# Side-chain changes in a minibinder against a Myxococcota Uma2 family endonuclease

The binder covers a surface made of one face of a helix, the neighboring β-strands and their connecting loops, where exposed hydrophobic side chains lie among charged ones. This surface belongs to a Uma2 family endonuclease from Myxococcota, and the sequence used here may represent one domain of the protein.

Target sequence: MTATAERDRSVRPMTFEEAARLDPNEQPGEIVDGEWIPVTKSTWRHGEITSAINFLLRLYAREHPGWSVSVADPGVKLARNPDRLRGPDVAMVRAERVPTGKGVDGWLDGAPDVAVEVAGDSQTISEMTKKALEYLSAGAQMVWVVDAEPRRLVLFTPPDHVRILGPDDVLEGGDVLPGFSCKVAEMFV

Starting minibinder, 65 residues: MTEEEYAALDPEERARRMAELVDRAYDALPEYREVAEEMGYDPVEPADYYDLERLLEVMDALRAA

This is the structural model for those sequences.
């Protein structure tokens, strides 16, 4: 008799290393407070908004050397013990931060410099605000939380400043993205 | 709520309070901006924690109207 009640695998926190061994095509997810949280398929509308934002940021990056833009939920390692892994919808990092390895080493260390989250149908503003504050705590310089209904962008900047933009407002990149400017409505095609 | 009280909240409660502020301000955005300007705030500038306290004051003034 060698087993003990305290050795049940269900009580151990998920790690980055364990997540990297999962089949990425069967059940994508995130690590939140040491638990693997599966993600659902995005709606077409979510993808349209994500695509529009990626286009705007890619245009900016083309004219401003030294930025890398990533999409499709790239892994970002926000914390250890317990591990926290997020997959932002769009992310920008300074080029020197781009990871070059495989598996866990192919995921970003820390938050992106700019993180973009497009709210899904089942996500509450409270859940999205918590994500934004997690990114800021892990080093993000801007976090965009984008809703389609109502059409809005909530801009979070360090340490936990907030600005609320409607579709007719202009988002300025400030010191983080000098020269970036777009009307929020451009994100909603 | 005071700036000290806000800063003392645990992260989840701060997120919940921030979300409430965001929803309230957005639901009344034109009126919020008008009241903020009358109170001498710049609602389009990034705000530190003090400006978030002022944003709450604006929302309280708007609610009382």
């Amino acid at each position: 008799m060698t087993a003990t009640a305290e050795r049940d695998r269900s009580v151990r926190p998920m790690t980055f290393e364990e997540a990297a061994r999962l089949d990425p095509n069967e059940q994508p997810g995130e690590i939140v407070d040491g638990e693997w949280i599966p993600v659902t398929k995005s709606t077409w509308r979510h993808g349209e908004i994500t695509s529009a934002i990626n286009f705007l940021l890619r245009l900016y990056a083309r004219e401003h050397p030294g930025w890398s833009v990533s999409v499709a939920d790239p892994g970002v390692k926000l914390a250890r013990n317990p591990d926290r892994l997020r997959g932002p919808d769009v992310a920008m990092v300074r080029a020197e931060r781009v990871p070059t390895g495989k598996g866990v080493d192919g995921w970003l260390d820390g938050a992106p410099d700019v993180a973009v989250e497009v709210a899904g149908d089942s996500q509450t503003i409270s859940e999205m605000t918590k994500k934004a504050l997690e990114y800021l705590s892990a080093g993000a310089q801007m976090v965009w939380v984008v809703d389609a209904e109502p059409r809005r962008l909530v801009l979070f900047t360090p340490p936990d400043h907030v600005r609320i933009l409607g579709p007719d407002d202009v988002l300025e990149g400030g010191d983080v993205l000098p020269g970036f400017s777009c009307k929020v409505a451009e994100m909603f095609v | 709520m005071t700036e000290e009280e806000y800063a003392a909240l645990d992260p989840e409660e701060r997120a919940r309070r921030m979300a409430e502020l965001v929803d309230r301000a957005y639901d009344a955005l034109p009126e919020y901006r008008e009241v903020a300007e009358e109170m001498g705030y710049d609602p389009v500038e990034p705000a530190d924690y003090y400006d978030l306290e002022r944003l709450l004051e604006v929302m309280d003034a708007l609610r009382a109207a």

All structures and binding outcomes described here come from computation, not measurement.

In the starting model, the binder's second helix lies across the target's helix and strands, with salt bridges from binder E12 to target K130 and from binder D23 to target R152. Binder R33, in the third helix, pairs with target D169. Each step changes the best design so far, the incumbent, and is judged against it. Changes are always in the binder, and residues numbered above 65 always belong to the target.

1. Y26→Q is predicted to be deleterious. In the starting design, this second-helix tyrosine rests against target P150, R152 and I164 and hydrogen-bonds to the backbone of R151. With glutamine, the binder cannot be placed reliably on the target, which suggests that a flexible amide is a poor substitute for the broad ring. The starting design remains the incumbent.

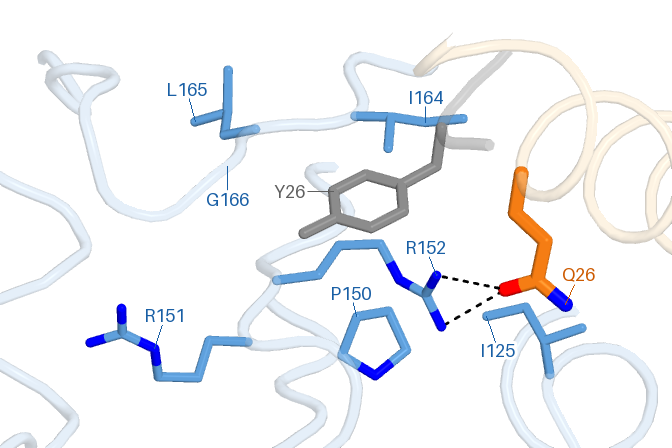
Y26→Q near target I125, P150, R151, R152 and I164, with the old side chain in gray, the new one in orange and target residues in blue. Each close-up shows one of several predicted models, with close polar atoms joined by dashes; some don't hold up in repeat predictions, and the text doesn't count them.

2. E12→W is computed to be unfavorable and is not kept. The glutamate, in the second helix, forms a salt bridge with target K130 that tryptophan cannot make. Losing that pairing may matter, as may the added bulk, but the variant's position on the target is too uncertain to separate the two.

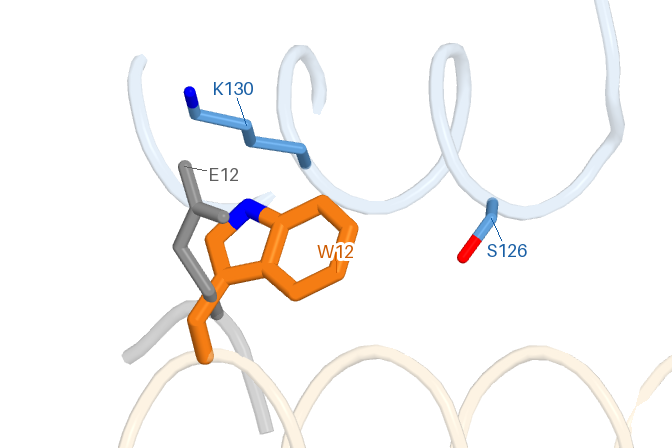
E12→W beside target S126 and K130, with the variant laid onto the earlier design's pose.

3. A47→Y is predicted to be strongly beneficial. The loop alanine only grazes target V162, whereas the tyrosine forms a backbone-to-backbone hydrogen bond with it. Elsewhere, binder Y6 gains contact with target D160, Y26 with D147, and P46 with H161. Since alanine has the same backbone groups, the tyrosine probably acts by settling the loop against the target strand. This variant becomes the incumbent.

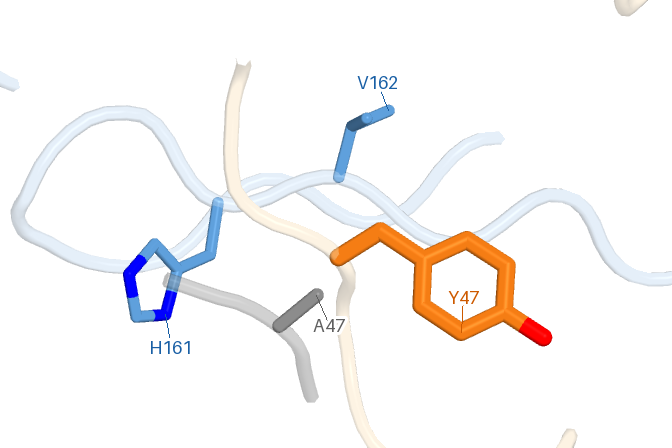
A47→Y with target H161 and V162.

4. D48→N is predicted to be neutral. The loop aspartate lies at the fringe of the interface near target H161, and asparagine makes similarly marginal contact with D160 and H161, while binder L29 loses contact with target I164. Removing the charge while preserving the shape appears to offer little, and the incumbent stands.

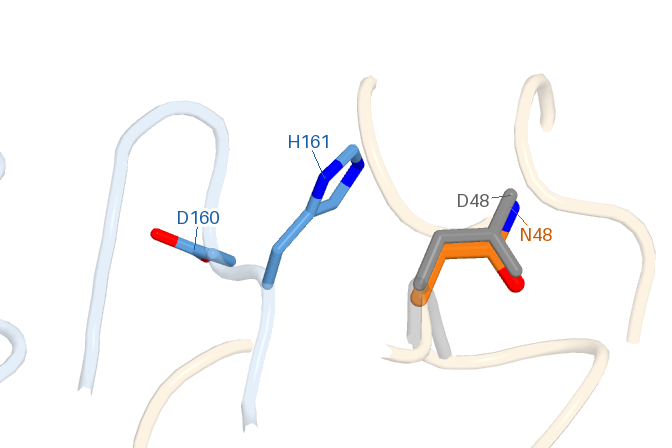
D48→N next to target D160 and H161.

5. P46→D is computed to be highly unfavorable. In the incumbent, this loop proline sits against target H161 and R163, whereas the variant has no dependable modelled arrangement on the target. Proline restricts the backbone, so it plausibly holds neighboring Y47 in place for its hydrogen bond. The proline is retained.

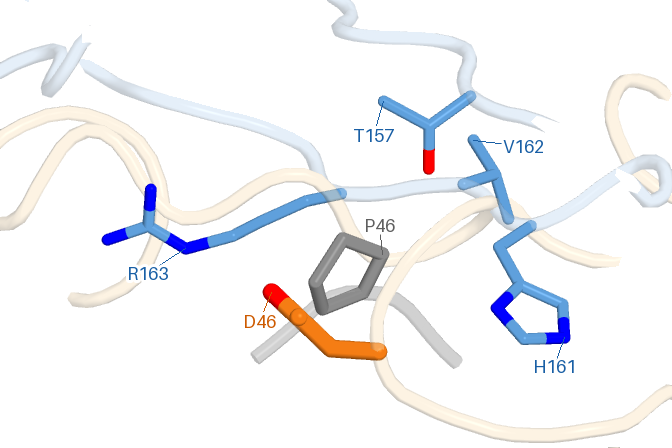
P46→D near target T157, H161, V162 and R163, with the variant superimposed on the earlier design's pose.

6. A25→Y is predicted to be harmful. The second-helix alanine scarcely reaches target I164; tyrosine makes fuller contact with it, and binder D23 gains contact with target I125. These gains do not explain the result, though a large ring may be hard to accommodate here. The change is dropped.

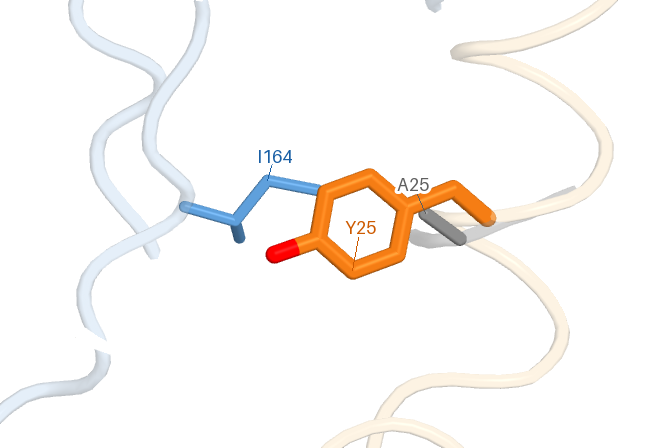
A25→Y beside target I164.

7. For P46→Y, the predicted effect is severely deleterious. Proline's fit against target H161 and R163 gives way to a complex that cannot be modelled with confidence. A large aromatic residue thus fares as poorly as a small acidic one, pointing to a need for proline's own shape and rigidity. The incumbent is unchanged.

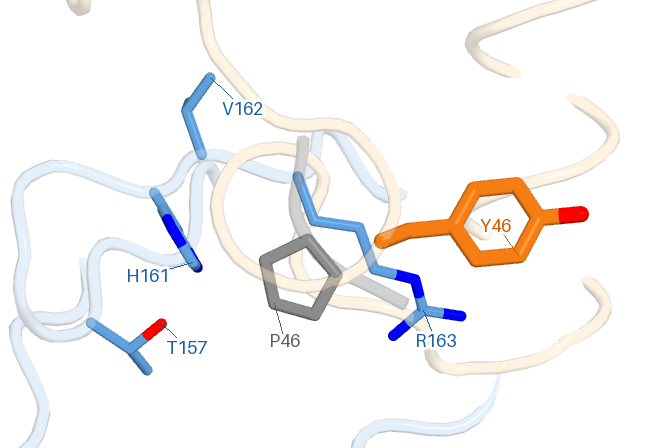
P46→Y near target T157, H161, V162 and R163, with the variant laid onto the earlier design's pose.

8. D48→S is predicted to be helpful. Like aspartate, serine only brushes target H161, but in the binder's second helix M18 gains contact with target T129 and D23 with I125. Because asparagine brought no benefit, loss of charge is unlikely to be the whole explanation; the smaller side chain may let the binder seat better. The new incumbent carries both Y47 and S48.

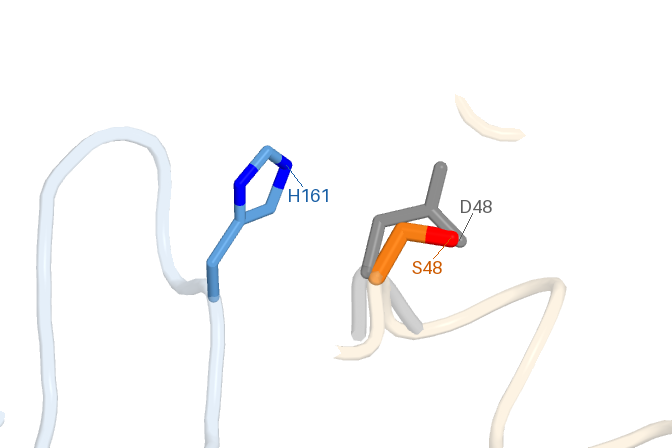
D48→S next to target H161.

9. Y6→D is computed to be strongly unfavorable and is discarded. The tyrosine, in the first helix, lies against target D160 and hydrogen-bonds to it, while aspartate keeps no consistent contact with the target. Binder A15 also loses K130, and M18 loses T129 and D160, although Y26 gains I164. A short acidic side chain probably cannot span the gap and may be repelled by D160, loosening the nearby interface.

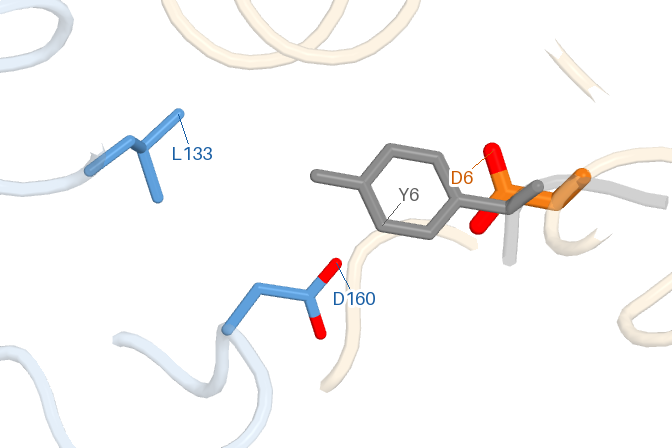
Y6→D with target L133 and D160.

10. Y26→N is predicted to be deleterious. In this incumbent, the tyrosine nestles among target I125, D147, P150, R152 and V154, with a hydrogen bond to D147 and a backbone hydrogen bond with R152. Asparagine hydrogen-bonds to R152 but gives up the rest, and binder D23 loses I125. Polar bonding alone seems unable to replace the ring, so tyrosine stays.

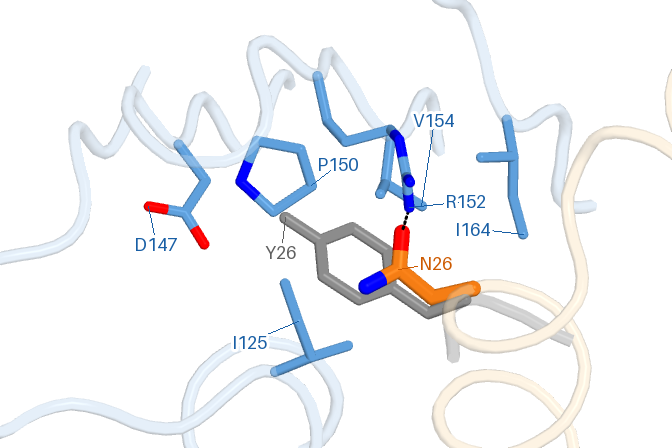
Y26→N among target I125, D147, P150, R152, V154 and I164.

11. A25→K is predicted to be very harmful. Lysine lies against target I164, which alanine hardly reaches, and binder Y26 also gains contact there. However, binder V44 loses target L165, and binder E12 comes close to the like-charged D33 of the target. Together with step 6, this suggests that a large residue at position 25 disturbs the seating of the binder. Alanine is kept.

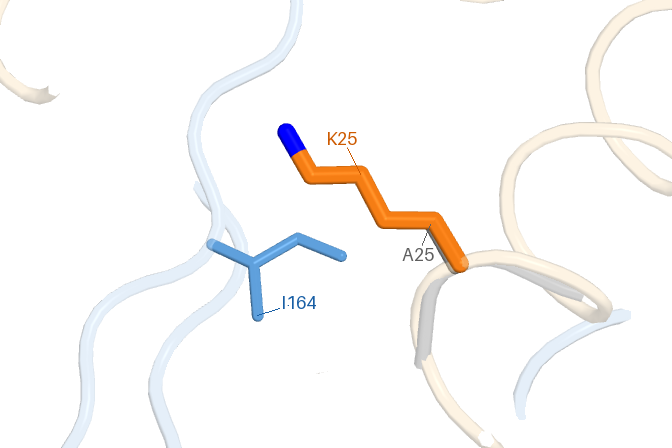
A25→K beside target I164.

12. P46→D, now made in the incumbent carrying S48, is again computed to be highly unfavorable. This time the contacts can be read: aspartate keeps proline's contacts with target H161 and R163, and adds a hydrogen bond to T157 and a salt bridge with R163. These apparent gains do not account for the outcome, which may instead reflect the loss of proline's constraint on the loop. The change is rejected.

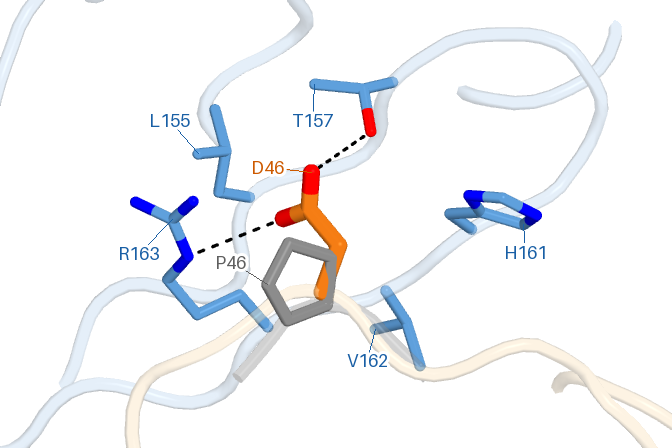
P46→D with target L155, T157, H161, V162 and R163.

13. V44→D is predicted to be beneficial. The loop valine touches target L165 and makes a backbone hydrogen bond with R163; aspartate exchanges these for a salt bridge with R163. Binder P43 now supplies a backbone hydrogen bond to R163, while P46 gains contact with V162 and Y26 with I164. The loop appears to acquire a complementary charge without giving up its hold on the strand. D44 joins Y47 and S48 in the incumbent.

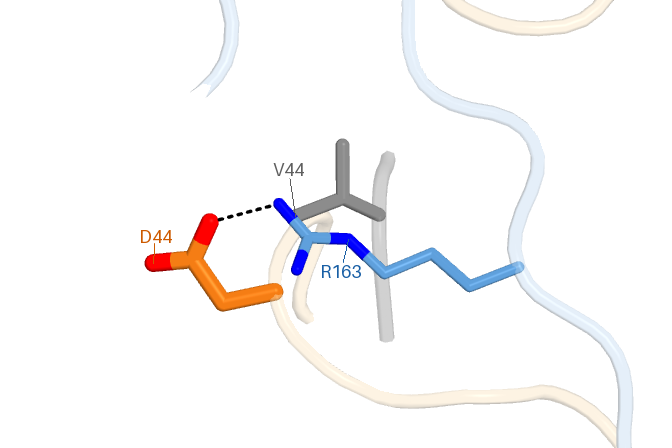
V44→D beside target R163, with the old binder laid onto the new pose.

14. Y26→Q is predicted to be harmful in this incumbent too. Glutamine reaches target I125, R152 and I164 and hydrogen-bonds to R152, but lacks tyrosine's contacts with D147, P150 and V154. Binder V22 and A25 gain contacts, yet L29, P43 and L52 lose some, and binder R33 approaches the like-charged R163. The ring therefore seems to help position the wider interface, and it is retained.

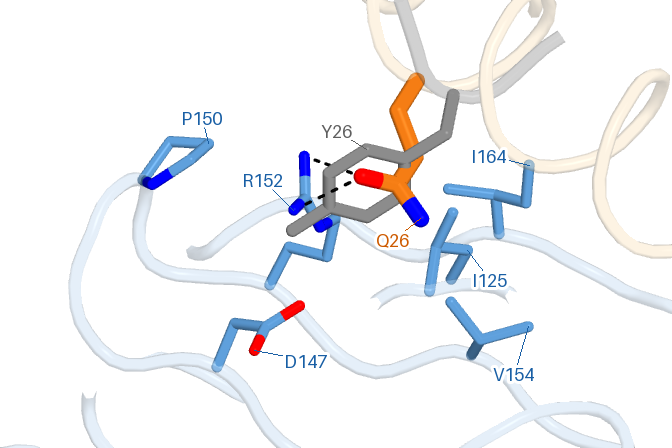
Y26→Q among target I125, D147, P150, R152, V154 and I164.

15. D23→E is predicted to be harmless, with no clear advantage. The second-helix aspartate only skims target I125 and S126, and the longer glutamate rests against I125. An extra methylene with the same charge seems to matter little at this peripheral position, and the incumbent keeps D23.

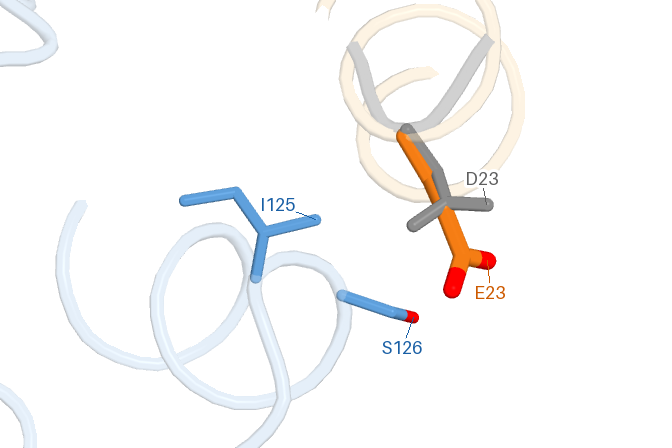
D23→E next to target I125 and S126.

16. For Y26→D, the computed effect is strongly unfavorable. Aspartate forms a salt bridge with target R152 but forfeits the ring's extensive packing and its hydrogen bond to D147. Binder V22 gains I125 and D44 gains a backbone hydrogen bond with R163, while L52 loses V162. Aspartate may fare worse than the amides because it both underfills the site and brings negative charge toward D147. The incumbent stands.

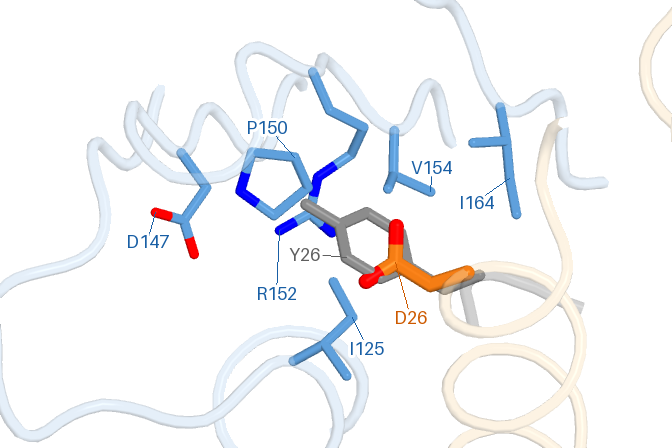
Y26→D among target I125, D147, P150, R152, V154 and I164.

17. A19→L is predicted to be severely deleterious and is not adopted. Both side chains, projecting from the second helix, meet S126, T129 and K130 on the target helix. With leucine, however, binder A15 loses K130 and Y26 loses its packing against D147. Losses on either side of the change suggest that the larger residue wedges the binder's helix away from the target.

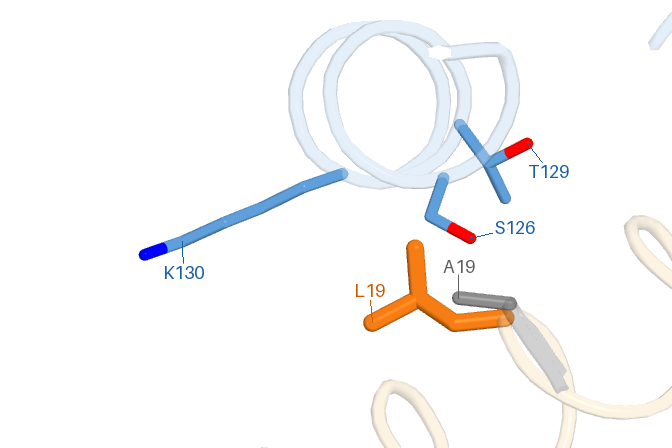
A19→L against target S126, T129 and K130.

The best design overall is the incumbent from step 13, which carries V44→D/A47→Y/D48→S. Together these changes are computed to be highly favorable relative to the start, and the interface is modelled with confidence.

Final sequence: MTEEEYAALDPEERARRMAELVDRAYDALPEYREVAEEMGYDPDEPYSYYDLERLLEVMDALRAA

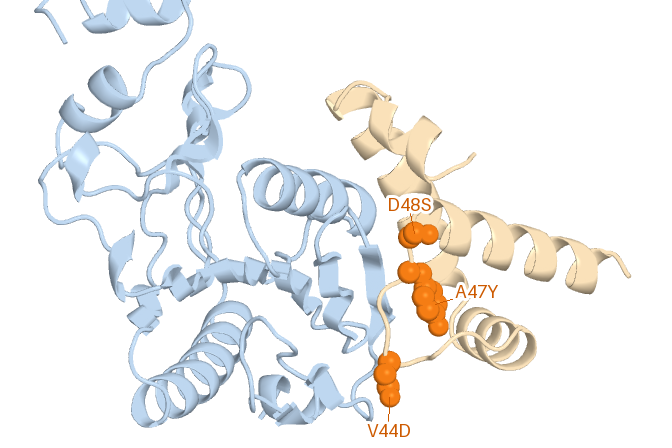
The whole final complex, with the target in pale blue, the binder in pale orange and the side chains that differ from the start as orange spheres.

The predictions favor a binder that lays a closely fitting helix across this target and runs a loop along its exposed strand. On the helix, position 26 is best served by tyrosine, which fills the site formed by target I125, P150, R152, V154 and I164 and hydrogen-bonds to D147. Alanine is preferred to the larger residues tried at positions 19 and 25. In the first helix, tyrosine at position 6 reaches target D160. Binder A15, M18, V22, L29 and L52 add nonpolar contact and R33 pairs with D169, although none of these is varied here.

In the loop, the predictions favor aspartate at position 44 opposite target R163, proline at 46, tyrosine at 47 with its backbone bonded to V162, and a small serine at 48. Position 23 tolerates either acidic residue. The changes predicted to weaken binding, and so best avoided, are smaller polar residues at 26, aspartate at 6, tryptophan in place of E12, added bulk at 19 or 25, and replacement of P46, even when the substitute offers a new hydrogen bond or salt bridge.